Q: The target is a STAS domain-containing protein from Trebonia sp.: MNTDPPSTGSDSLAFSVSREAGYAVLSVAGNIDTGTEQRFRDALASVLAHGAPRIVVDLSRVAFMSSAGVGVLMGVRRVLADAGGSLVLASPHGEVAQVLSITGVAEVIPVAASVADAVAALGS

The starting design is a 63-residue minibinder: MSKFFKFFLNNPKKRKAFEDHYEKAVKRFGTPKKVLLESDDDTLDEFLEYVDEFQREFKRRFR

The two are predicted to dock like this:
Amino acid sequence: MNTDPPSTGSDSLAFSVSREAGYAVLSVAGNIDTGTEQRFRDALASVLAHGAPRIVVDLSRVAFMSSAGVGVLMGVRRVLADAGGSLVLASPHGEVAQVLSITGVAEVIPVAASVADAVAALGS
Amino acid sequence: MSKFFKFFLNNPKKRKAFEDHYEKAVKRFGTPKKVLLESDDDTLDEFLEYVDEFQREFKRRFR
Repeated sequence: MNTDPPSTGSDSLAFSVSREAGYAVLSVAGNIDTGTEQRFRDALASVLAHGAPRIVVDLSRVAFMSSAGVGVLMGVRRVLADAGGSLVLASPHGEVAQVLSITGVAEVIPVAASVADAVAALGS
Repeated sequence: MSKFFKFFLNNPKKRKAFEDHYEKAVKRFGTPKKVLLESDDDTLDEFLEYVDEFQREFKRRFR
């Protein structure tokens, strides 16, 4: 495989980025918790620094997300909103979907069933 | 009510657990949307830690 592979650090969290015209997709695999929060924050900060006005976070390969991940997502949402951009979450499932529901994040960050649906929501 | 929240409430026991948590959280912190958008960092951190405790308990209870 010669696609941008997920980064493998000492933690069980990996990323890849797909940059498109007008948006980026950050694909995340593993667990988002207090031990990996900074890596998640850094990955999103890098996407923001490259100037993507619209970001999809693909959660399809994320098995667990603690509230630390919610904090990161809320921070990114604020930065994008201030810049006239937007953030959409794609394909949360299981415990990730539960935490997004419990925290109320799904009421303030759009959630889509797939990356394709998330990208369509960006075009609206 | 979020469409997302309704999707995960099709199991009556799981739904009741979420509803009980939601009621307690609202009583202590206010609505989750209001907490997420309007709270200072300390209150937000407390809320998120409260949710983490529920998430751990939920996982143990419904494994």

How does it sit?

A: Its third helix lies across the site, with binder L48 and D52 hydrogen-bonding to target S67, and binder F47, V51 and F54 covering target I102 and T103. Its second helix meets target M74 and V108. All structures and binding changes here are computed predictions, unconfirmed by measurement.

Q: The start is our first reference, the best design so far. What about the binder swaps F47S, V51Y and K59N?

A: F47 and V51 cover target T103, V51 also meets I102, and K59 rests on E95. The predicted effect is negative. No reliable placement emerges, but serine may leave a gap while tyrosine crowds the interface.

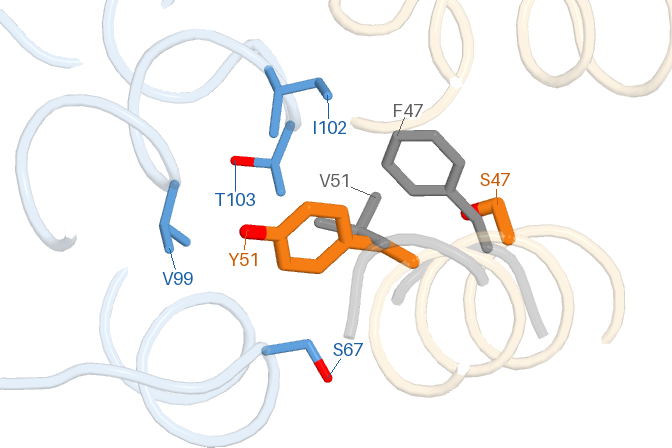
V51Y and F47S near target I102 and T103, with old side chains gray, new ones orange and target residues blue. Each close-up shows one of several predicted models, with close polar atoms joined by dashes; a bond that most other predictions lack is treated as absent in the text.

Q: And F18I, L36N and E49N?

A: F18 contacts target Q98 and I102, L36 covers M74, G104 and V105, and E49 grazes S67. This variant comes out behind in the prediction. Its position is uncertain; polar asparagine may suit leucine's greasy patch poorly.

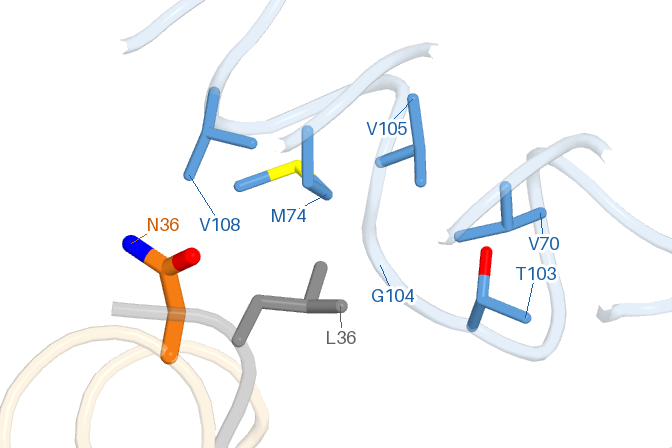
L36N, overlaid on the earlier pose, near target M74, G104 and V105.

Q: What do S2T, F5Y and E49A do?

A: S2 brushes target E107, F5 rests on S101, and E49 grazes S67. The swaps are predicted to be tolerated, leaving the reference unchanged. T2 and Y5 hold no lasting contact and A49 still grazes, suggesting peripheral positions.

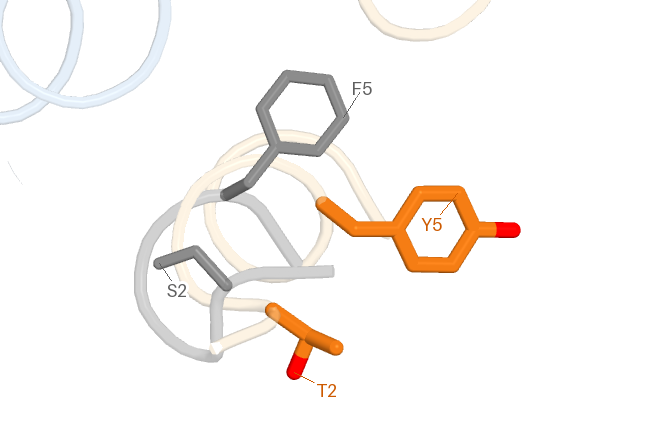
F5Y and S2T, with the old binder overlaid on the new pose.

Q: How about V51R, Q55N and K59L?

A: V51 covers target I102 and T103, Q55 hydrogen-bonds to the M65 backbone, and K59 meets E95. Predicted binding is much weaker, with no dependable pose. Arginine probably fits valine's snug site badly, and asparagine may fall short of M65.

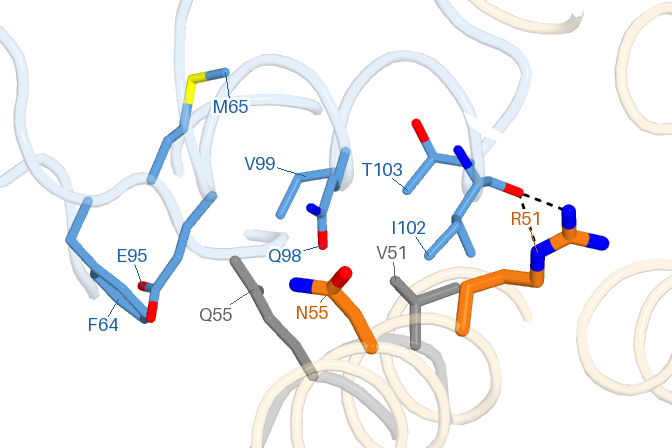
Q55N and V51R near target M65, V99, I102 and T103.

Q: What happens with L36Y, E49L and Q55Y?

A: L36 covers the target's M74 patch, E49 grazes S67, and Q55 bonds to M65. The modelled interface improves, making this the reference. Y36 hydrogen-bonds to the target's T103 backbone, Y55 bonds to Q98 and lies against V99 and I102, and L49 has no regular partner. The rings may outweigh packing lost at binder F47, D52 and K59.

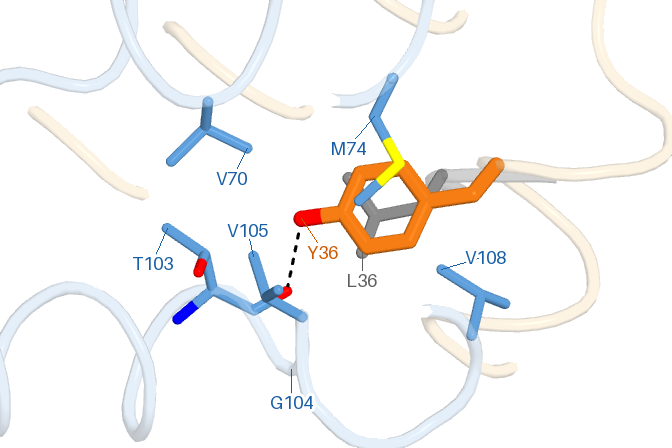
L36Y among target V70, M74, T103 and V108.

Q: From there, what about Y36L and Y55R?

A: These remove the tyrosines bonded to target T103 and Q98. The variant comes out ahead in the prediction and becomes the reference, retaining L49. L36 regains its patch, while R55 bonds to the target's M65 backbone, lies along F64 and V99, and forms a salt bridge with E95. Binder F47, D52 and K59 recover their packing. A long, positive side chain plausibly suits this acidic edge, though neither swap is isolated.

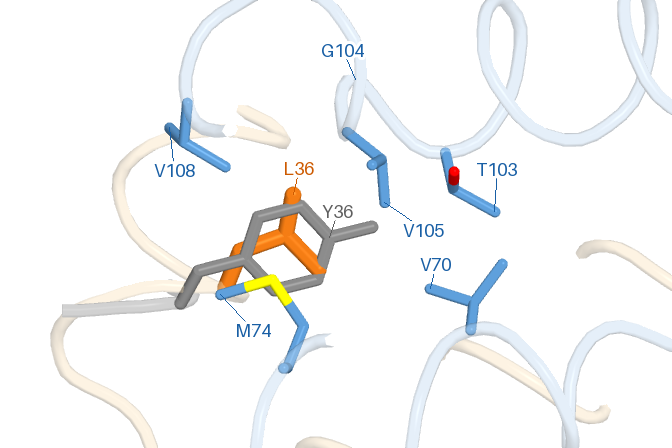
Y36L beside target M74, G104 and V105.

Q: And F7L, L37E and D41E?

A: L37 rests on target V108, while F7 skims Q98 and D41 skims R78. Predicted binding is weaker. L7 and E41 lose touch, but E37 keeps V108 and adds a salt bridge to target R77, so the contacts offer no clear explanation.

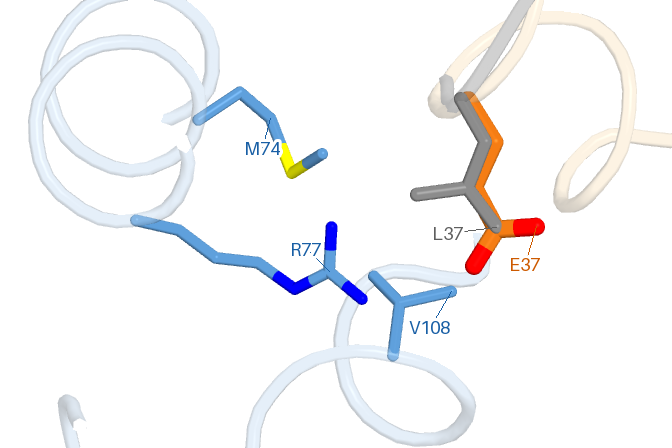
L37E near target M74, R77 and V108.

Q: What follows from F7I, K33R and V51N?

A: F7 skims target Q98, K33 meets V108, and V51 covers I102 and T103. The modelled interface deteriorates sharply. The binder shifts, N51 keeps only T103, R33 makes just glancing contact, and the bonds from L48 to target S67 and R55 to target E95 vanish. Burying a polar amide may be responsible.

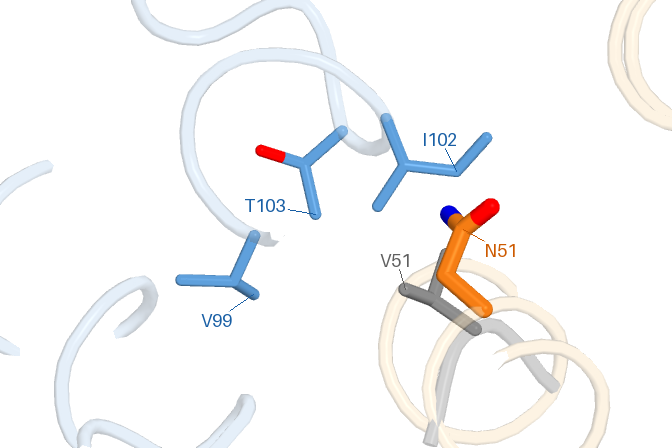
V51N near target V99, I102 and T103.

Q: What about V51S with D52Q?

A: Beside V51's patch, D52 hydrogen-bonds to the backbone and side chain of target S67. The pair is predicted to be very damaging. No trustworthy pose results; serine probably sacrifices nonpolar packing, and longer glutamine may misalign those bonds.

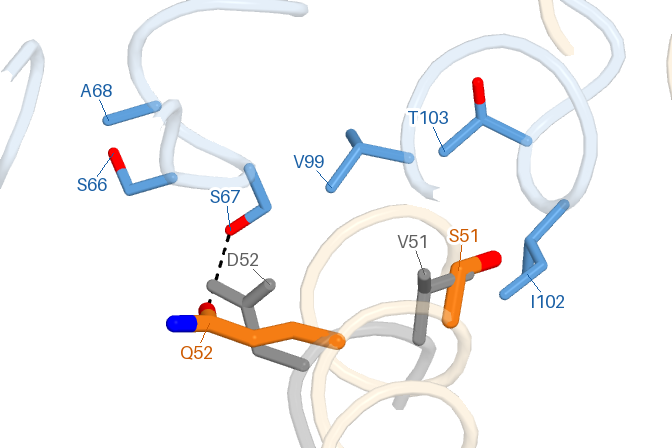
D52Q and V51S near target S67, I102 and T103.

Q: And L48D, V51A and F58M?

A: L48 lies on target S67 and V70, V51 on I102 and T103, and F58 now only brushes Q98. The predicted effect is strongly negative, and placement is unresolved. Aspartate would put charge against nonpolar V70, and alanine may underfill valine's space.

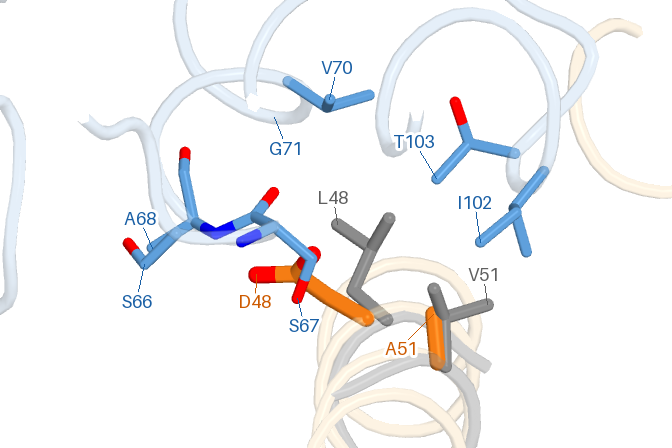
L48D and V51A, overlaid on the earlier pose, near target S67, V70 and I102.

Q: How do L37Q, L48I and F58M fare?

A: L37 contacts target V108, L48 contacts S67 and V70, and F58 brushes Q98. This comes out far behind in the prediction, without a settled pose. Isoleucine branches nearer the backbone and may fit differently, while glutamine offers less nonpolar surface.

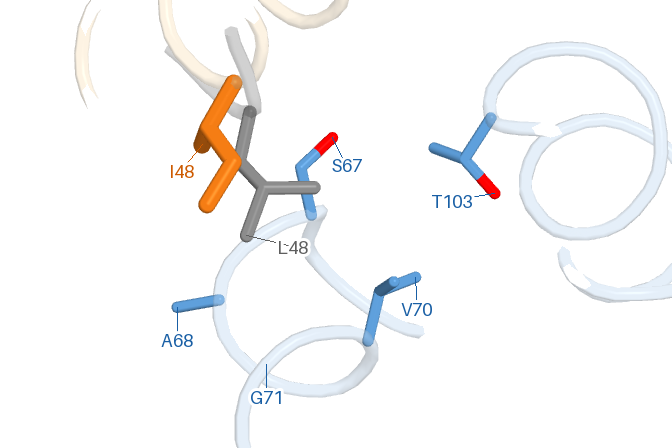
L48I beside target S67, V70 and G71.

Q: What of F47L, L49F and F54W?

A: F47 covers target T103, L49 grazes S67, and F54 covers I102. Predicted binding is far weaker, and the new contacts cannot be trusted. All three positions remain hydrophobic, so shape probably matters too.

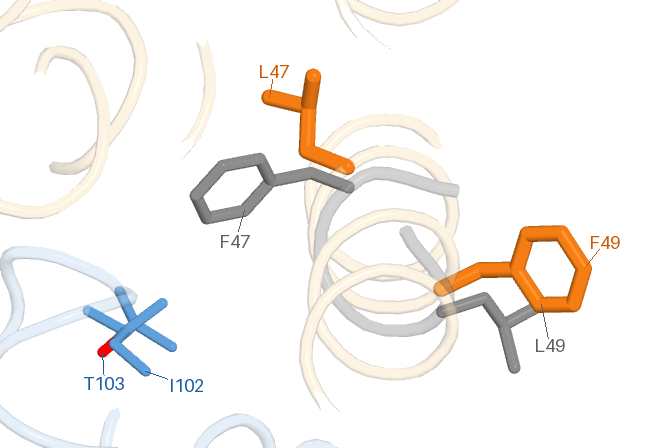
F47L and L49F with target I102 and T103.

Q: And F7N, H21L and L48F?

A: F7 and H21 lightly touch target Q98 and I102 respectively, and L48 sits on S67 and V70. The modelled interface deteriorates greatly. N7 and L21 disengage, yet F48 keeps leucine's contacts and adds target G71. The contacts do not explain so large a drop.

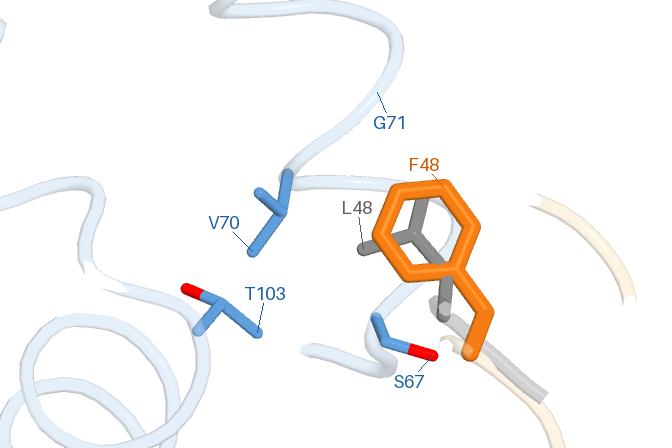
L48F near target S67, V70 and G71.

Q: What do K33M and D52Y do?

A: K33 rests on target V108, and D52 bonds to S67. They are predicted to be highly damaging. M33 keeps V108, and Y52 bonds instead to the target backbone at M65 and S66, while binder L48 loses S67 and F47 loses T103. The bulky ring seems to displace its neighbors.

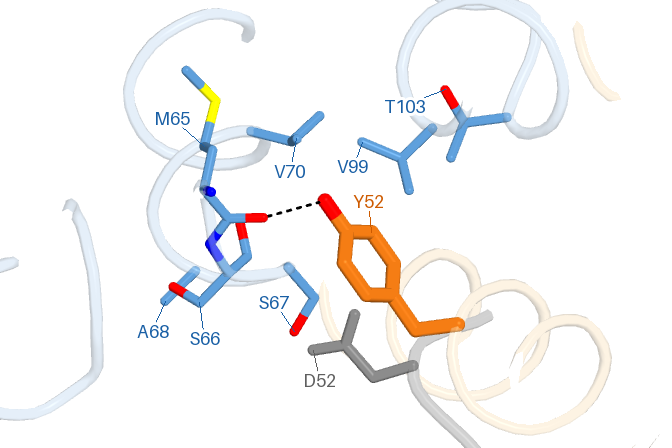
D52Y near target M65, S66 and S67.

Q: How about F4M, H21W and F47W?

A: In the reference, F4 meets target S101 and I102, H21 grazes I102, and F47 covers T103. The predicted effect is positive, and this becomes the reference. M4 keeps S101, W21 settles against I102 as binder F18 leaves it, and W47 adds a hydrogen bond to the T103 backbone. Tryptophan offers a broad face and an NH donor that phenylalanine lacks, which may help, though the swaps cannot be credited separately.

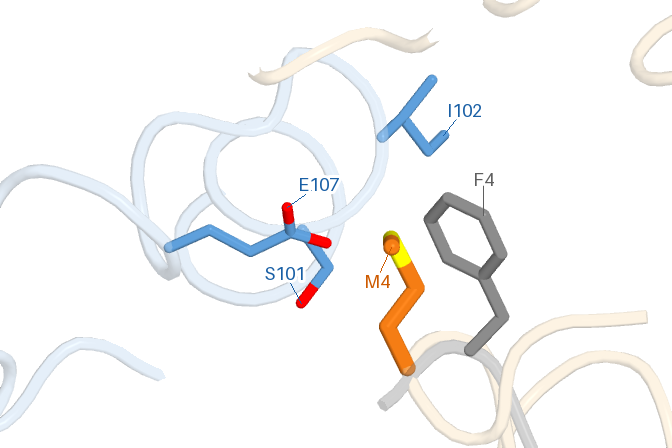
F4M near target S101, I102 and E107.

Q: And L9N, N10W and E23K?

A: None of the old residues consistently reaches the target. Predicted binding is about the same, so the reference stays. W10 brushes target Q98, and binder F18 regains I102 while M4 loses S101, perhaps an even trade.

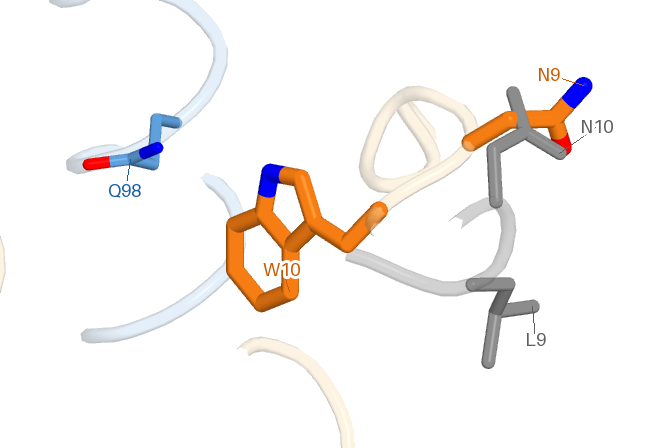
N10W and L9N with target Q98.

Q: What about N10W with K13E?

A: Neither old residue has a stable target partner. The predicted effect is neutral, and the reference stands. Binder K59 slips off target E95, but neither new residue engages, which probably explains the lack of change.

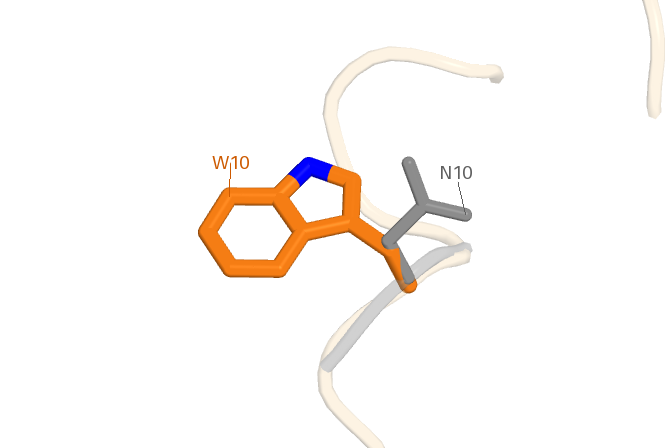
A close view of N10W.

Q: Which design is best overall?

A: The one carrying F4M, H21W, F47W, E49L and Q55R, which comes out far ahead of the start in the prediction, with a confidently modelled interface: MSKMFKFFLNNPKKRKAFEDWYEKAVKRFGTPKKVLLESDDDTLDEWLLYVDEFRREFKRRFR

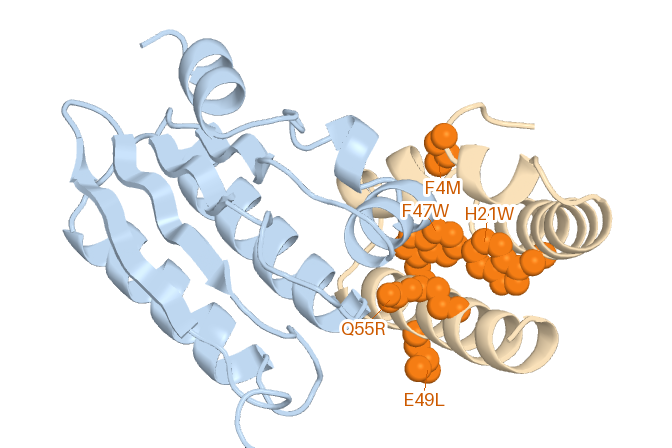
The final complex, with the target pale blue, the binder pale orange and side chains changed from the start as orange spheres.

Q: What does this target want from a binder?

A: The predictions favor a closely fitted third helix: leucine at 48 against target V70, compact, nonpolar valine at 51 over I102 and T103, and short aspartate at 52 bonding to S67. Around that core, they favor aromatics at binder 21, 47 and 54 over target I102 and T103, leucines at 36 and 37 on the M74 and V108 patch, and positive residues at 55 and 59 near M65 and E95. Binder 2, 5, 9, 10, 13 and 23 appear permissive.

They argue against polar or differently shaped replacements at binder 48 and 51, and larger ones at 52. Every variant altering that core has weaker predicted binding, even when it gains contacts, although each carries more than one swap.